Substitutions in a minibinder modelled against a VapC45 PIN-like domain protein

The target was a VapC45 PIN-like domain-containing protein from Acidobacteriota, represented by this sequence: MKQPEPLTFFLDRSLGKQTVAGALRNAGVLAEVHDDHFAPDAKDQEWLPEVGKRRWIVLTKDRRFHNRLLEITAIARSNVRVFKLTASGIQGQEMASIFVHAIRKISRVAIGNPAPFIATVTRSGAVSVVLSAAKLKRYKLG

The starting design was a minibinder of 64 residues: GLKGLSPGELKAALKELRRVEKKYAKLFDKVEAANDNGDISDAEFKRQTRDVADKFLVPIDPFA

In silico complex, binder last:
Amino acid sequence: MKQPEPLTFFLDRSLGKQTVAGALRNAGVLAEVHDDHFAPDAKDQEWLPEVGKRRWIVLTKDRRFHNRLLEITAIARSNVRVFKLTASGIQGQEMASIFVHAIRKISRVAIGNPAPFIATVTRSGAVSVVLSAAKLKRYKLG
Amino acid sequence: GLKGLSPGELKAALKELRRVEKKYAKLFDKVEAANDNGDISDAEFKRQTRDVADKFLVPIDPFA
Repeated sequence: MKQPEPLTFFLDRSLGKQTVAGALRNAGVLAEVHDDHFAPDAKDQEWLPEVGKRRWIVLTKDRRFHNRLLEITAIARSNVRVFKLTASGIQGQEMASIFVHAIRKISRVAIGNPAPFIATVTRSGAVSVVLSAAKLKRYKLG
Repeated sequence: GLKGLSPGELKAALKELRRVEKKYAKLFDKVEAANDNGDISDAEFKRQTRDVADKFLVPIDPFA
């Protein structure tokens, strides 16, 4: 009898090394941290393909829009599911609280929507897909 | 697509792409800040961010 594969969440450098990962692990969630797997200066285009091969789900708080097309293309080509926290001005414990509160919704979205996609997580923990796999299709080739 | 462009056409297309990215980045920032400040609901945030995303992707393919 097959059992569902557990989801693994990958925390990029914007979420730090300890507080968010610790809180997710205490809630029974598999969490991996960027610096355990990649050099601190690894670019998104370097680590995203590896994360995609492992089918890990990216959590991030990067709200800057620099190089958005390059980021979108790398996510699409790497077949990655990304959840971006949109809350600003928060400390690690507040970030951890938001992700732990939202993790069931995040998991349902990750299971219920095909990769790749980019979704948002708000301060209140609302989760929605902004760029679906259908919308990202044009960026997977070329 | 981008294949078949001369070097001059490619340079112009990339410049226009960067201009459009900057414009839509500002629109995303505005909507995200409004939600984070409590000025718009999560439901309105979902609607507005999807609208911005739809407009952002349409203008970046000048040769399709």

The site combined hydrophobic, polar and basic patches. In the starting model, the binder's first helix reached from target L69 to target S88 and R123, while its second helix crossed the target strands bearing T120 and L131 and continued to K135 and R138. All structures and binding outcomes described here were computed rather than measured. Each variant was built on the template, meaning the best design up to that point, and compared with it.

The first variant carried D36E. In the first helix, D36 lay against target A87, hydrogen-bonded to the backbone and side chain of S88, and formed a salt bridge with R123. The substitution was predicted to weaken binding and was not kept. The variant could not be placed reliably, but since glutamate preserves the charge, its extra methylene probably fitted these target loops poorly.

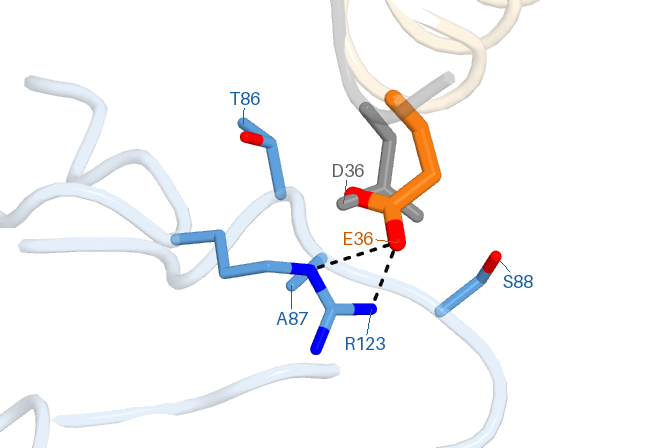
D36E beside target T86, A87, S88 and R123, with the old side chain in gray, the new one in orange and target residues in blue. Throughout, dashed lines are the polar contacts of just the one model drawn; the text follows the consensus of the predictions, so the two can differ.

F28W, N35F and D54E were introduced together. F28 had grazed target R68 and V130, N35 had just reached T122, and D54 had formed a salt bridge with K135. Predicted binding diminished sharply, and the template stood. No dependable arrangement emerged. The larger rings may have crowded the interface, or the longer acid misplaced its charge, but these effects were not separated.

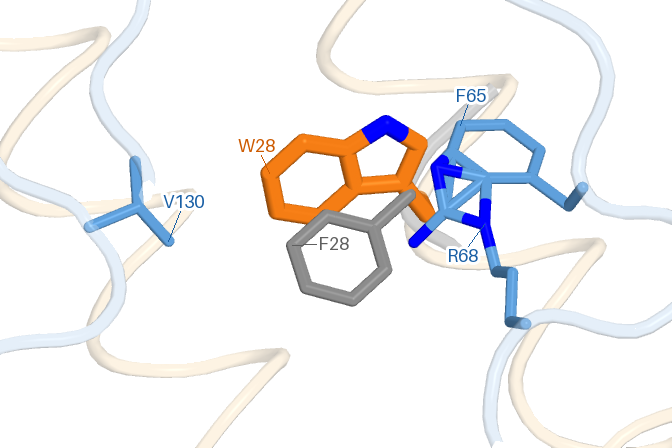
F28W near target F65, R68 and V130, with the variant laid onto the template's pose.

A25Y replaced a first-helix alanine in faint contact with target F65 and R68. It was predicted to weaken binding greatly and was discarded. Its position on the target was uncertain, though a plausible reading is that the helix passed too close to accommodate a tyrosine ring.

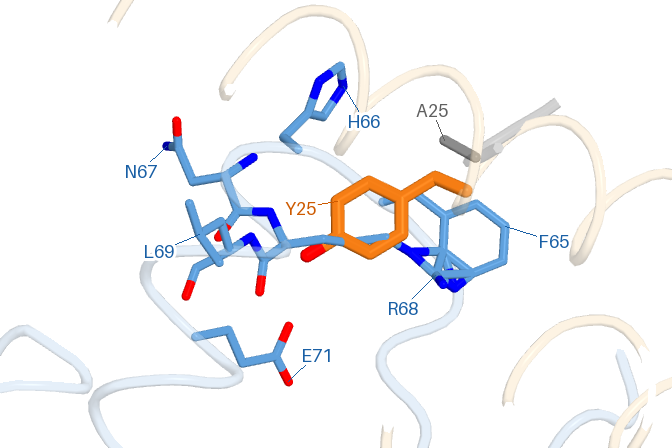
A25Y overlaid on the template's pose, with target F65 through L69 and E71.

E21L altered a first-helix glutamate that rested on target L69 and hydrogen-bonded to its backbone. Binding was predicted to diminish steeply, so E21 stayed. The model offered no trustworthy complex. Leucine can supply hydrophobic contact but no side-chain hydrogen bond, which suggests that the polar interaction mattered.

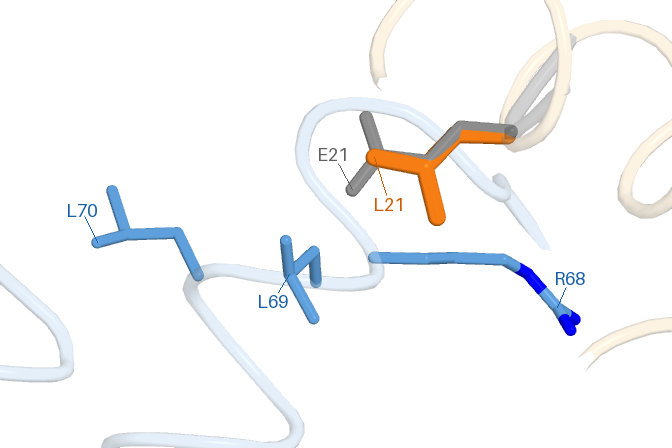
E21L superposed on the template's pose beside target R68, L69 and L70.

Another variant combined E21Y, D42E and D61P. E21 had engaged target L69. In the second helix, D42 had hydrogen-bonded to target T122 and S124 and touched A126, while D61 had leaned on R138 and paired with its charge. The combination was predicted to weaken binding severely and was dropped. It had no well-defined placement. Any of the three could have contributed, including the proline, which removes a charge and tends to disrupt helices.

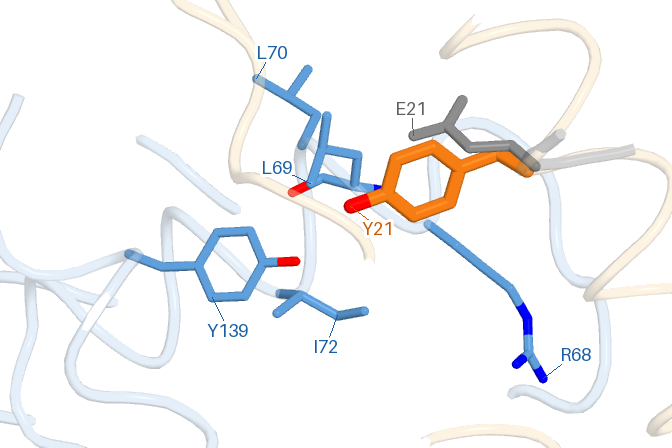
E21Y laid onto the template's pose among target R68, L69, L70, I72 and Y139.

E21L was then combined with E32A and D42G. Besides the contacts of E21 and D42 just described, this involved the first-helix contact of E32 with target T86. Predicted binding was again much diminished, leaving the template unchanged. No reliable contacts could be assigned. Because E21L alone had produced a large loss, the result said little about its companions.

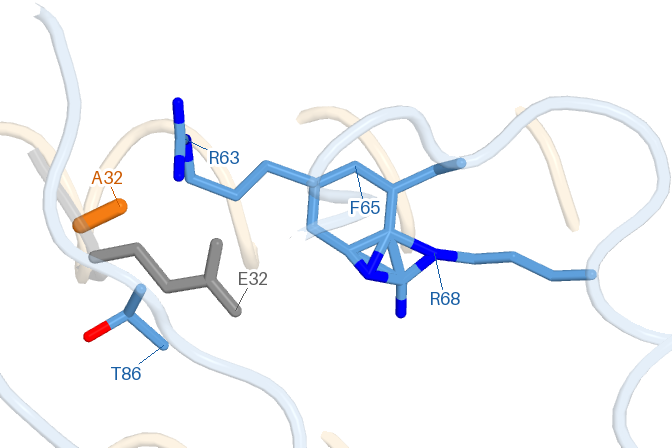
E32A near target R63, F65, R68 and T86, overlaid on the template's pose.

L17G removed a first-helix side chain that sat against target L69. This was predicted to weaken binding markedly, and the leucine was retained. Although the variant's placement was unresolved, glycine would be expected both to give up the hydrophobic contact and to loosen the helix.

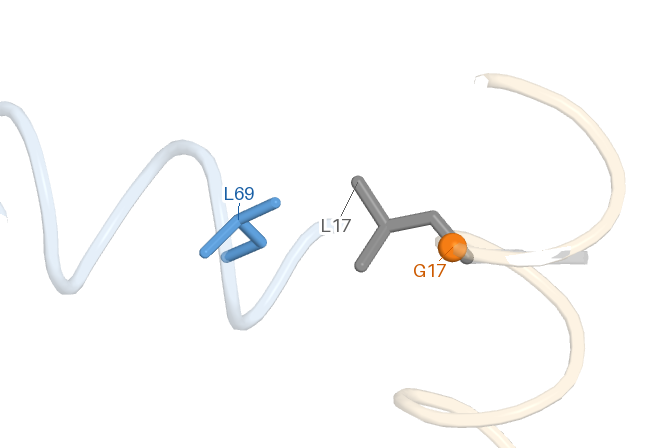
L17G and target L69, with the variant superposed on the template's pose.

D29A, D36S and L57Q came as a set. D29 had brushed target R63, and D36 had engaged A87, S88 and R123. L57, in the second helix, had nestled against target L131 and Y139, its backbone hydrogen-bonding to R138. Together they were predicted to diminish binding greatly, and none was kept. No credible complex was obtained. Lost negative charge and a polar amide facing a hydrophobic patch were both possible causes.

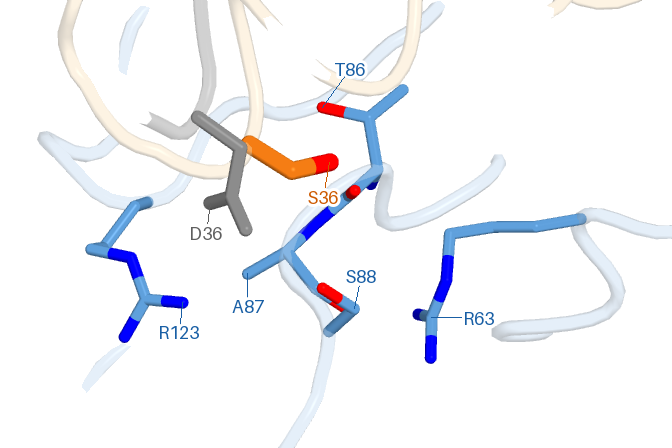
D36S laid onto the template's pose near target R63, T86, A87, S88 and R123.

A34K, in the first helix, was made alongside Q48E and T49N in the second. Neither A34 nor Q48 had a persistent target contact, and T49 only skimmed target V130. The variant was predicted to boost binding greatly and became the template. N49 now rested against V130, while K34 and E48 still made no lasting contact with the target. Closer packing may have helped, as may the new charges acting within the binder, but no substitution could be credited individually.

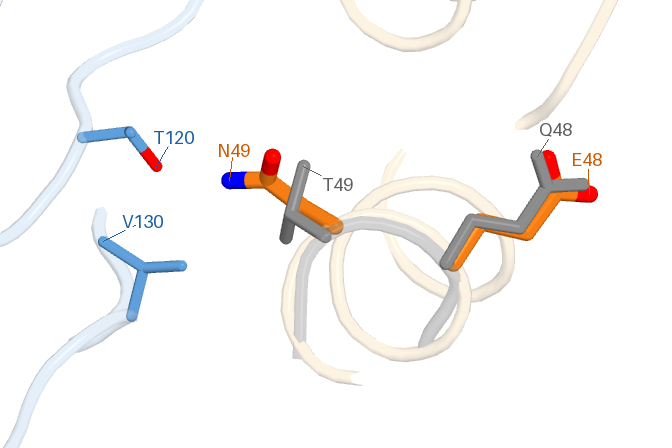
T49N and Q48E, shown with target T120 and V130.

On this template, D36L replaced the aspartate that still touched target A87, hydrogen-bonded to S88 and paired with R123. Binding was predicted to weaken sharply, and the variant was set aside. It could not be positioned with confidence. Leucine branches much as aspartate does but lacks its charge and hydrogen bonding, so shape alone appeared insufficient.

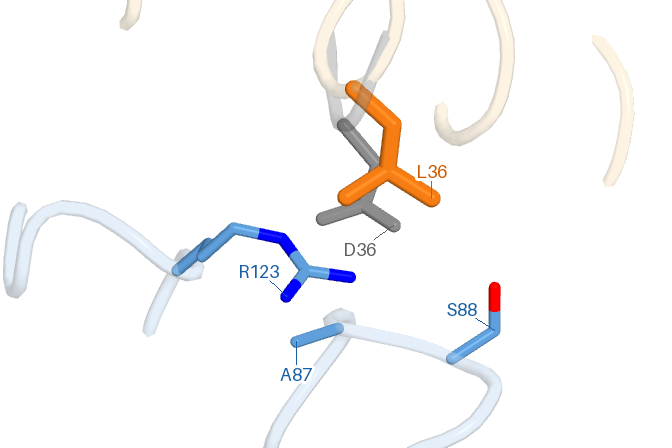
D36L overlaid on the template's pose beside target A87, S88 and R123.

F28Y, D42A and K46R were tested jointly. In the template, F28 lay against target H66 and N67, D42 hydrogen-bonded to S124 and touched A126, and K46 contacted S128. The set was predicted to diminish binding heavily and was rejected. Its geometry remained uncertain. Alanine could not maintain the bond to S124, although the added hydroxyl at binder position 28 or the bulkier base at 46 might also have interfered.

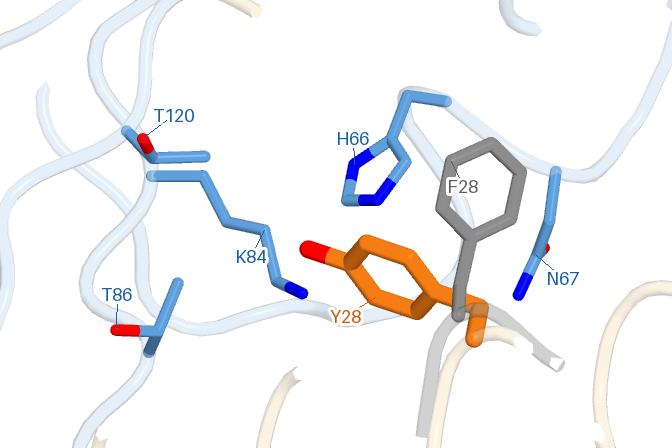
F28Y superposed on the template's pose with target H66, N67, K84, T86 and T120.

N49L changed the second-helix asparagine adjoining target V130. Predicted binding weakened greatly, so N49 remained. The binder adopted a different pose, in which L49 met target L69, Y139 and L141. The added hydrophobic side chain may have favored a competing arrangement at the expense of the original interface.

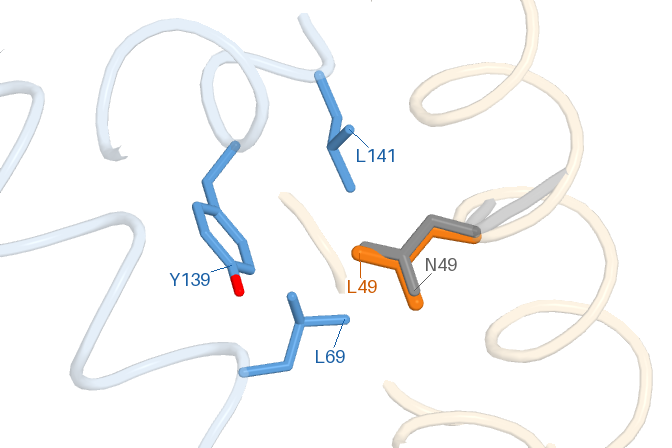
N49L with target L69, Y139 and L141, the old binder being laid onto the new pose.

R50Q altered the neighboring arginine, which hydrogen-bonded to the backbone of target V129 and lay against V130. The substitution was predicted to strengthen binding and was carried forward. Q50 kept the V130 contact and hydrogen-bonded to that residue's backbone instead, while binder N49 lost its packing against V130. A shorter, neutral amide may have suited the strand better, particularly with the positive charge of target K135 nearby.

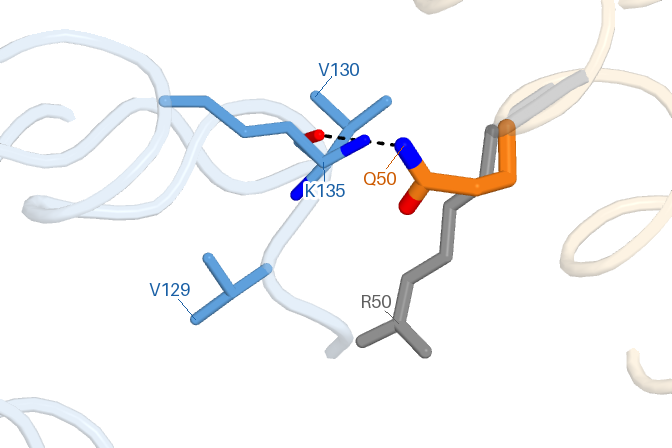
R50Q beside target V129, V130 and K135.

A12K was made at a first-helix position with no sustained target contact. Predicted binding was essentially unchanged, and the template was kept. The lysine found no steady partner either, consistent with a position outside the interface.

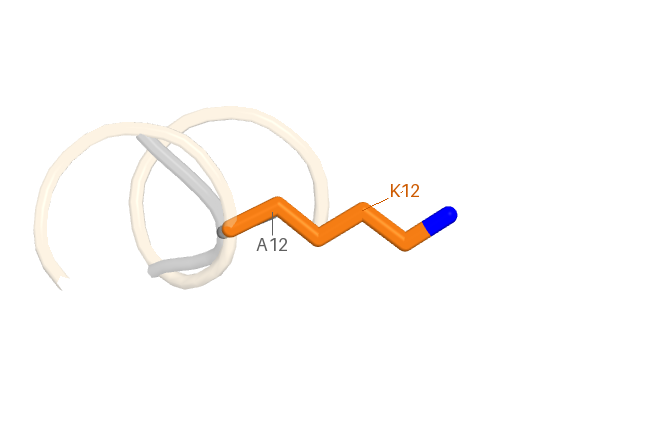
A12K, with no target residue near enough to be drawn.

D36E was revisited on the current template, where D36 touched target A87, hydrogen-bonded to the S88 backbone and formed a salt bridge with R123. It was predicted to diminish binding sharply and was not adopted. E36 preserved the A87 contact and the salt bridge, and binder D42 gained contact with target T122, but the S88 hydrogen bond disappeared. This suggested that the loop required the shorter reach of aspartate.

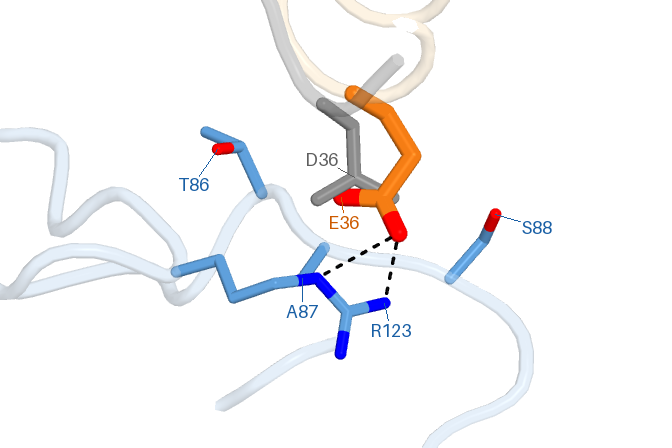
D36E with target T86, A87, S88 and R123.

D36N exchanged the same aspartate, with its contacts to target A87, S88 and R123, for the corresponding amide. Binding was predicted to weaken greatly, and D36 stayed. The pose shifted, leaving N36 without a stable target contact. Binder E32 lost its hydrogen bond to target H66, and binder I60 and F63 parted from target Y139 and L141, respectively. As asparagine nearly matches aspartate in size, the charge probably helped hold the whole binder in register.

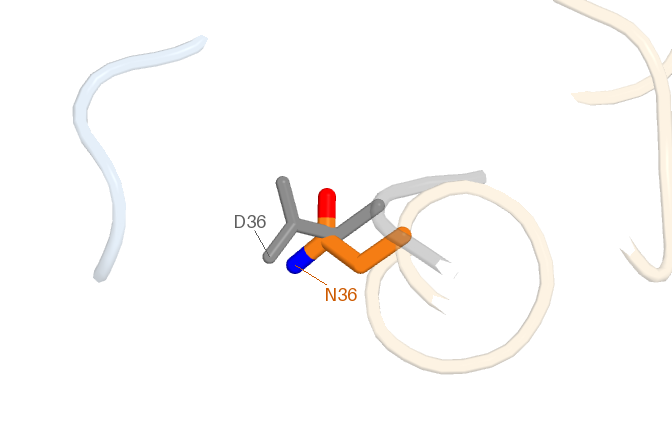
D36N, with the old binder laid onto the new pose and no target residue close enough to draw.

P59A replaced a second-helix proline that made no consistent target contact. It was predicted to boost binding and entered the template. A59 likewise had no steady partner, but binder A64 gained contact with target Y139. The E32 hydrogen bond to target H66 was lost, as was the packing of binder D61 and P62 against target R138 and Y139, respectively. These contacts did not readily explain the gain; a more regular helix was one possibility.

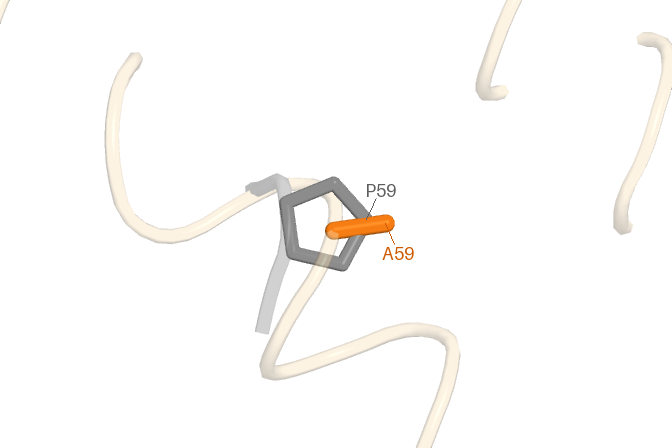
P59A, with no target residue within drawing distance.

The best design overall carried A34K, Q48E, T49N, R50Q and P59A, which together were predicted to strengthen binding greatly over the start. Its interface was modelled with confidence, and its sequence was: GLKGLSPGELKAALKELRRVEKKYAKLFDKVEAKNDNGDISDAEFKRENQDVADKFLVAIDPFA

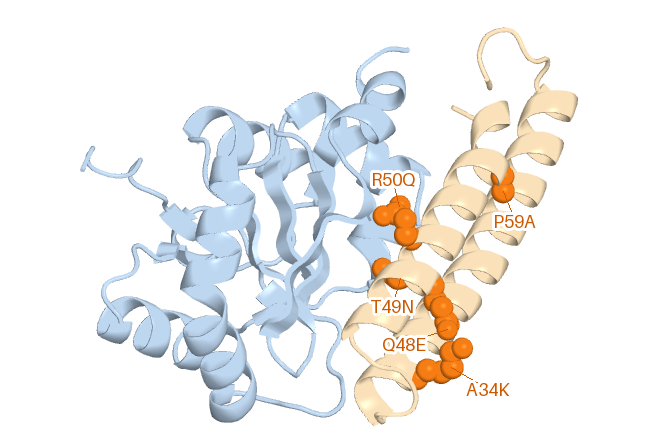
The final complex, with the target in pale blue, the binder in pale orange and side chains that differ from the start as orange spheres.

The predictions favored a binder that met the target's basic residues with acids. The clearest preference was for aspartate at position 36, facing target S88 and R123, where glutamate, asparagine and leucine each diminished predicted binding. The final model also paired binder D29 with target R63, E32 with R63 and K84, D54 with K135, and D61 with R138, although none of these acids was varied alone. Hydrogen bonding appeared to favor glutamate at 21 for the backbone of target L69, glutamine at 50 for that of V130 and, less certainly, aspartate at 42 for T122 and S124.

Hydrophobic side chains completed the modelled interface: binder L17 and I60 on target L69, L57 on L131 and Y139, F28 on H66 and N67, F45 on T120 and T122, and F56 on N67 and I72. Of these, only L17 was tested singly. The predictions also favored K34, E48 and N49 as a group, and alanine over proline at 59. They argued against glycine at 17, leucine at 21 or 49, a bulky ring in place of the small alanine at 25, and changes to the length or charge of D36.